# Edits to a nanobody against the S1 motif domain of polyribonucleotide nucleotidyltransferase

The target was the S1 motif domain of polyribonucleotide nucleotidyltransferase from Thermus thermophilus.

Target sequence: GEIYEGTVTRITPFGAFISLFPGTEGLLHISQIAPGRVERVEDHLKVGDVIKVKVHRIDERGKIDLIRP

Starting nanobody, numbered sequentially along the chain: EVQLVESGGGQVETGGSLRLSCQASGSIAGIEIMAWFRQRPGKEREFVATIDVFEGDAIYGSSVKGRFTISRDNAKSTVYLQMNSLKPEDTAVYYCYAWAPTSDSWGQGTQVTVSS

Here is the predicted structure of the unmutated complex.
């Protein structure tokens, strides 16, 4: 639930992968990038951006789902 | 490589239903996300639904939530989009999408036309 500053490492049509720490990465789903409708991830984020995110949940495999604060 | 083949598109009246299918073949073991996108006339391709292959968790675009359901049959390597309560604004080419850490693939698209 804490807020992290993460770096965008990869853009996909469904979201962006955000590095929180070396070796630790989460997915910011397109539905969570901004309030309102986001049509394309690349209109809002690019590789190298530093953004604030919160951990929403971690699944059984350790995959991290992120949201915007 | 992953190949995706969509089917189930067609014409339907407002209020009707359609079920789209997308069968994945090839190097499918690494796929982690499958999704449906659509391109409405004169618009850019937009997100419709995603499903996590491992957990089965589904996320929907706000315009389709409550009307559309994405599901997956792991045994058949097939993802479905059940589209209920269709509206003219749902008229679009619907694309299946599969993502793995090493690659991604798009289907050829299937036309859905919803008449008044």
């Amino acid at each position: 639930g804490e807020i992290y500053e993460g770096t965008v490492t990869r853009i996909t049509p469904f979201g962006a992968f955000i590095s929180l720490f070396p070796g630790t990465e989460g997915l910011l789903h397109i539905s969570q990038i901004a309030p309102g409708r986001v049509e394309r991830v690349e209109d809002h984020l690019k590789v190298g951006d530093v953004i604030k995110v919160k951990v929403h949940r971690i699944d059984e495999r350790g995959k991290i789902d992120l949201i915007r604060p | 490589e992953v190949q995706l083949v969509e089917s189930g598109g067609g014409q339907v009246e407002t209020g009707g239903s359609l079920r789209l299918s997308c069968q994945a073949s090839g190097s499918i073991a690494g796929i982690e996300i499958m999704a449906w996108f659509r391109q409405r006339p004169g618009k850019e391709r937009e997100f419709v639904a995603t499903i996590d292959v491992f957990e089965g968790d589904a996320i929907y675009g706000s315009s389709v939530k409550g009307r559309f359901t994405i599901s997956r049959d792991n045994a058949k390597s097939t993802v479905y989009l059940q589209m209920n309560s269709l509206k003219p604004e749902d008229t679009a080419v619907y694309y299946c999408y599969a993502w793995a850490p090493t690659s991604d693939s798009w289907g050829q698209g299937t036309q859905v036309t919803v008449s008044s």

All structures and binding effects described here were computed, and experiments would be needed to confirm them.

(1) With F54→S and W99→Y in place, the binder was predicted to bind worse than its parent, the starting design. In CDR3, Y99 kept the tryptophan's contacts with target R10, T12, F14 and F17 and added a hydrogen bond to R10. In CDR2, S54 still touched target R61. However, two salt bridges disappeared, from binder E32 to target K63 and from binder D52 to target R61, which may have outweighed the new bond.

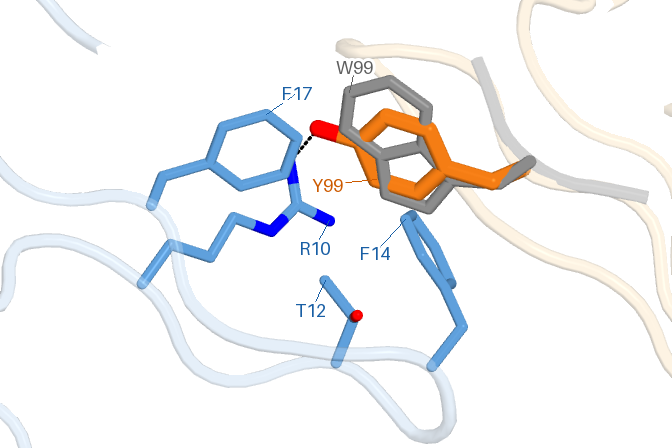
W99→Y beside target R10, T12, F14 and F17, with the old side chain gray, the new one orange and target residues blue. Here and below, any dashes link polar atoms that lie close in one sampled model; the discussion ignores those that don't recur across predictions.

(2) For D52→N and F54→L, the computed result was that binding deteriorated. Binder D52 had paired with target R61, despite lying near the acidic target D59, whereas neutral N52 made no lasting contact. L54 still rested against R61. The charge pair may have been worth more than the relief from repulsion, although the loss of the aromatic ring could also have contributed.

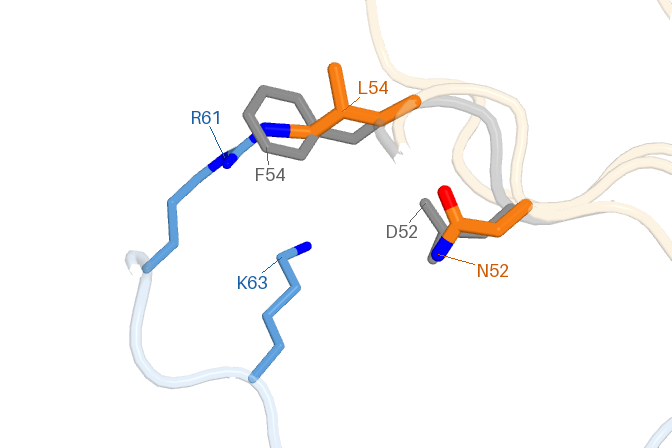
D52→N and F54→L with target R61 and K63.

(3) The pair Y97→T and A100→T, compared with the parent, was predicted to reduce affinity. Binder Y97 had lain against target P13 and F14, and the short threonine held neither. T100 formed a backbone hydrogen bond to target R10, which alanine had only grazed. The binder also shifted, gaining contacts with target F14, L27 and K63 but losing salt bridges to target K63 and R40. The tyrosine ring may have helped to seat it.

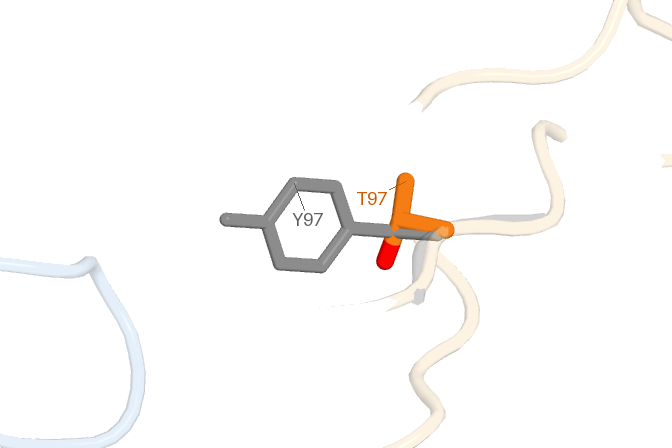
Y97→T, with the parent laid onto the new pose and no target residue near enough to draw.

(4) The F54→W, Y97→M mutant was expected to bind far less avidly than the parent. M97 reached target F14 but not P13, and binder F37 lost its own contact with F14. W54 stayed against target R61, but the salt bridge from binder D52 to that arginine broke. Disturbing both the hydrophobic patch and a charge pair could account for the large drop.

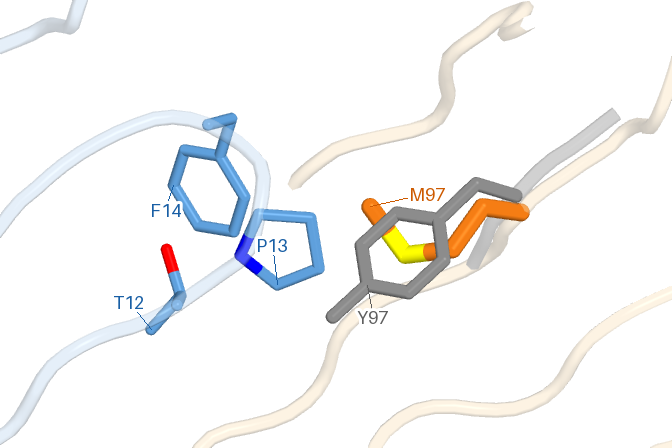
Y97→M with target T12, P13 and F14.

(5) With the CDR2 edits E55→N and I59→K, the binder was modelled as binding better. Binder E55 had sat near the acidic target D59 and E60, so neutral N55, which only brushed D59, probably relieved repulsion. Binder K59 kept the isoleucine's contact with target H29, although it brought a positive charge near target R57. Neither edit was tested alone, and both were carried forward in the new parent.

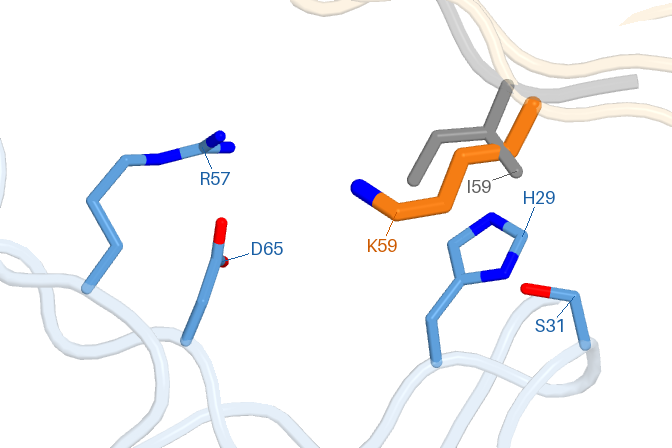
I59→K with target H29, S31, R57 and D65.

(6) The prediction for N55→S and K59→T was that binding deteriorated sharply. S55 gave up the faint contact with target D59, and binder F54 no longer touched target E60. T59 still met target H29 and removed the like charge near target R57. These modest changes did not readily explain the size of the loss.

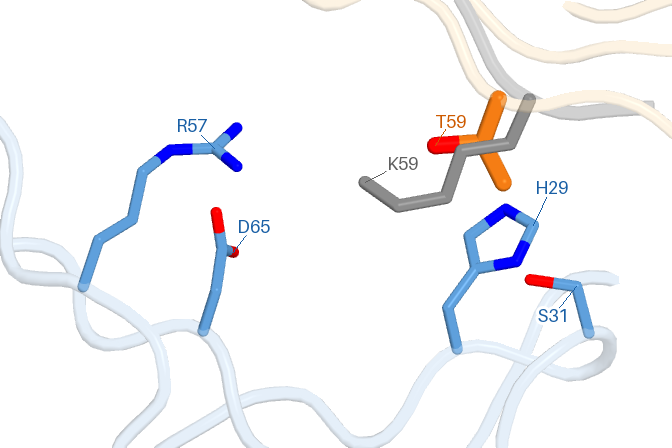
K59→T with target H29, S31, R57 and D65.

(7) Relative to the parent, K59→S with W99→M was predicted to reduce affinity greatly. Binder K59 had rested on target H29, and W99 had spanned target R10, T12, F14 and F17. The candidate could not be placed reliably on the target, so its contacts were unknown. Shrinking both side chains may have removed too much packing surface.

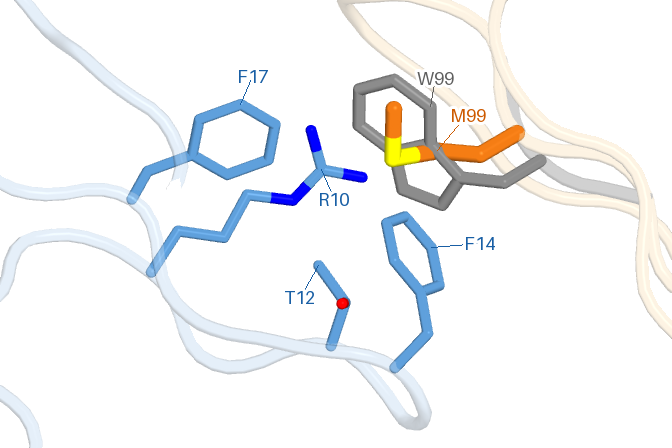
W99→M with target R10, T12, F14 and F17.

(8) The I33→W, T50→S mutant was expected to bind less avidly than the parent. In CDR1, W33 retained the contact with target F14 and extended to L27. In CDR2, S50 kept the hydrogen bond to target H29 but lost the threonine's contact with F14. Target K63 switched its salt bridge from binder E32 to D52, and binder N55 gained a hydrogen bond to target D59. The added contacts apparently did not compensate for those displaced.

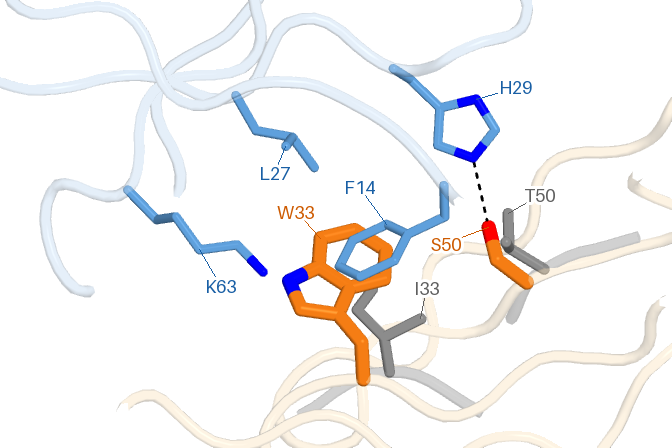
I33→W and T50→S with target F14, L27, H29 and K63.

(9) Carrying W99→F and P101→E, the binder was predicted to bind worse. F99 touched the same target residues as tryptophan, and E101 preserved the backbone hydrogen bond to target R10. The contacts thus offered no clear explanation, although a smaller ring may have covered target R10, T12, F14 and F17 less fully.

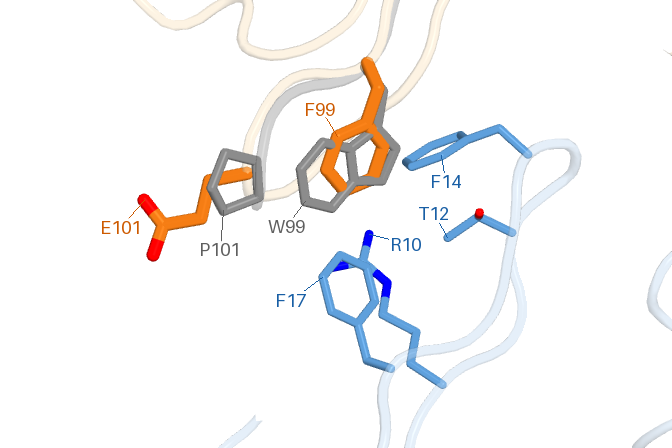
W99→F and P101→E with target R10, T12, F14 and F17.

(10) For I33→V and T50→R, computed binding fell steeply. V33 still touched target F14. R50 lay against target H29 but lacked both the threonine's hydrogen bond to that histidine and its contact with F14. A long, charged side chain was probably a poor match for a site that had held a compact polar one, though the valine's share could not be separated.

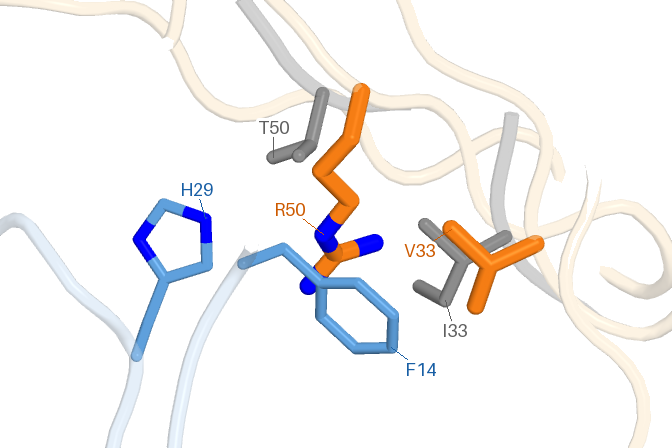
I33→V and T50→R with target F14 and H29.

(11) Together, T50→N and F54→Y were predicted to enhance affinity over the parent. N50 kept the hydrogen bond to target H29 and gave up the contact with target F14, which framework residue F47 of the binder now reached. Y54 lay against target E60 and R61 as phenylalanine had, and its hydroxyl may have suited that charged loop. Either edit could have been responsible, and the candidate became the parent.

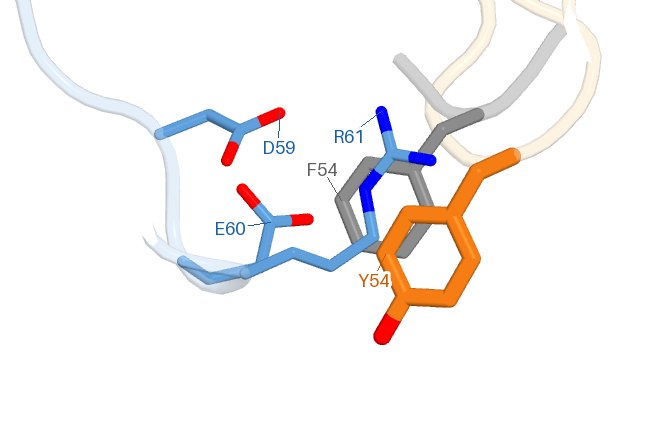
F54→Y with target D59, E60 and R61.

(12) The N55→S, K59→T mutant of this new parent was expected to bind less avidly. In the parent, binder K59 both rested on target H29 and formed a salt bridge with target D65, whereas T59 kept only the H29 contact. S55 lost light contacts with target D59, E60 and R61, and binder F47 parted from target F14. The direction matched candidate 6, and here the missing salt bridge offered a plausible cause.

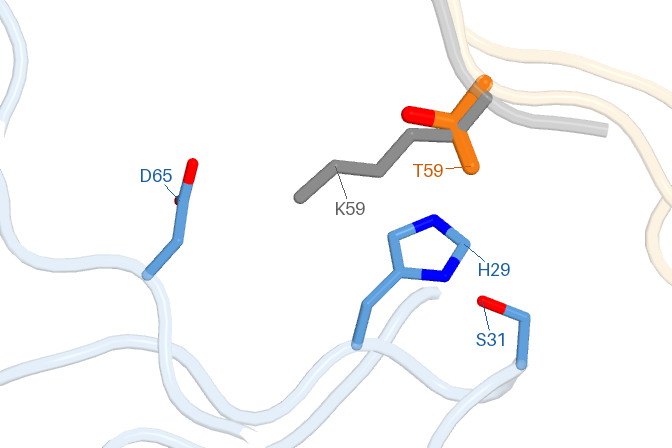
K59→T with target H29, S31 and D65.

(13) With Y54→R and P101→E in place, the binder was modelled as binding worse. R54 lost the contact with target E60 and set a positive charge against target R61, whose salt bridge to binder D52 disappeared. E101 formed a salt bridge with target R10 in place of the backbone hydrogen bond, while binder W99 lost touch with R10. Repulsion at R61 may have outweighed the new charge pair.

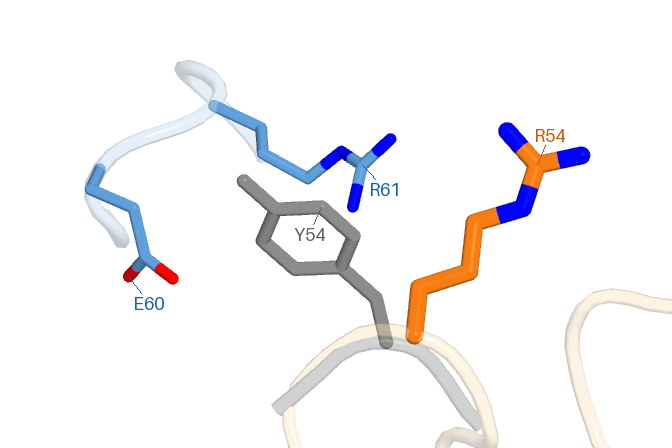
Y54→R with target E60 and R61.

(14) The computed outcome for Y54→R and Y97→F was weaker binding. R54 again placed like charges together at target R61, and the bridge from binder D52 was again lost, suggesting that arginine disturbed this pairing. F97 retained the tyrosine's contacts with target P13 and F14, but binder F37 and F47 both came away from F14.

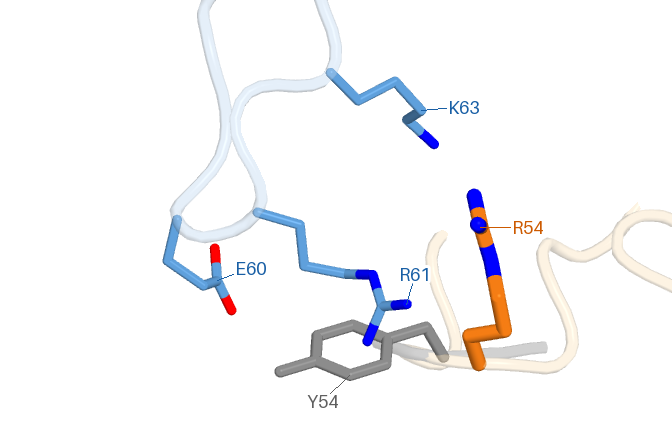
Y54→R with target E60, R61 and K63.

(15) Compared with the parent, I33→F plus Y97→F was predicted to reduce affinity severely. F33 added target L27 to its contact with F14, and F97 stayed against target P13 and F14. The salt bridge between binder D52 and target R61 was lost, but milder declines had shared that feature, so it did not explain the magnitude. As in candidate 8, reaching L27 brought no net benefit.

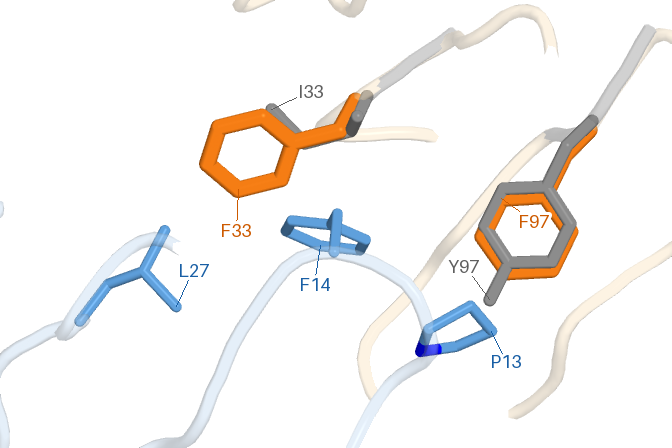
I33→F and Y97→F with target P13, F14 and L27.

(16) The N50→G, K59→R mutant was expected to bind far less avidly than the parent. No dependable arrangement of the complex emerged, so the new contacts could not be assessed. Glycine had no side chain to offer target H29, the hydrogen-bond partner of N50. Arginine kept the lysine's charge, but its broader tip may have fitted less well beside target H29 and D65.

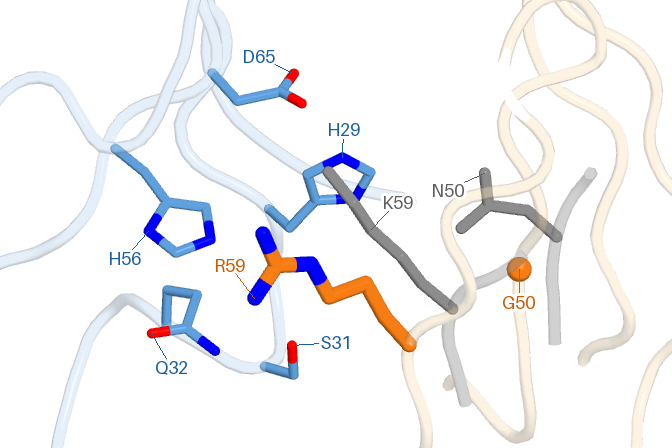
N50→G and K59→R with target H29, S31, Q32, H56 and D65.

The best design overall was candidate 11, which carried T50→N, F54→Y, E55→N and I59→K, all in CDR2. It was predicted to bind better than the starting nanobody, and its interface was modelled with confidence.

Final sequence: EVQLVESGGGQVETGGSLRLSCQASGSIAGIEIMAWFRQRPGKEREFVANIDVYNGDAKYGSSVKGRFTISRDNAKSTVYLQMNSLKPEDTAVYYCYAWAPTSDSWGQGTQVTVSS

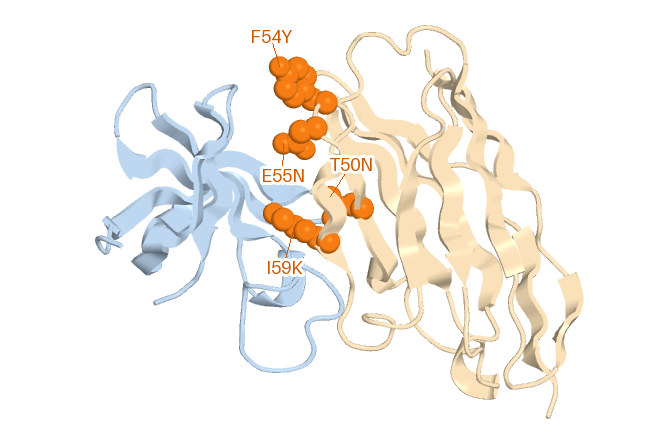
The whole final complex, with the target pale blue, the binder pale orange and the side chains that differ from the start shown as orange spheres.

The predictions favored a binder that surrounded target P13 and F14 with hydrophobic, mostly aromatic side chains, supplied by I33, F37, F47, Y97, W99 and W106. Binder W99 also covered target R10, T12 and F17, beside the backbone hydrogen bond from P101 to R10. Around target H29, they favored a compact hydrogen-bonding residue such as asparagine at binder position 50, and lysine at 59, long enough to reach target D65. Facing the target loop at E60 and R61, the preferred binder combination was acidic D52, aromatic Y54 and neutral N55. Salt bridges from binder E32, E44 and D57 to target K63, R40 and R57, respectively, completed the interface.

The predictions disfavored candidates that replaced binder I33, Y97 or W99, shortened K59, put glycine or arginine at position 50, or put arginine at 54. Every candidate that lost the bridge from binder D52 to target R61 also had lower predicted affinity. Because all edits came in pairs, these preferences for individual positions remained inferences.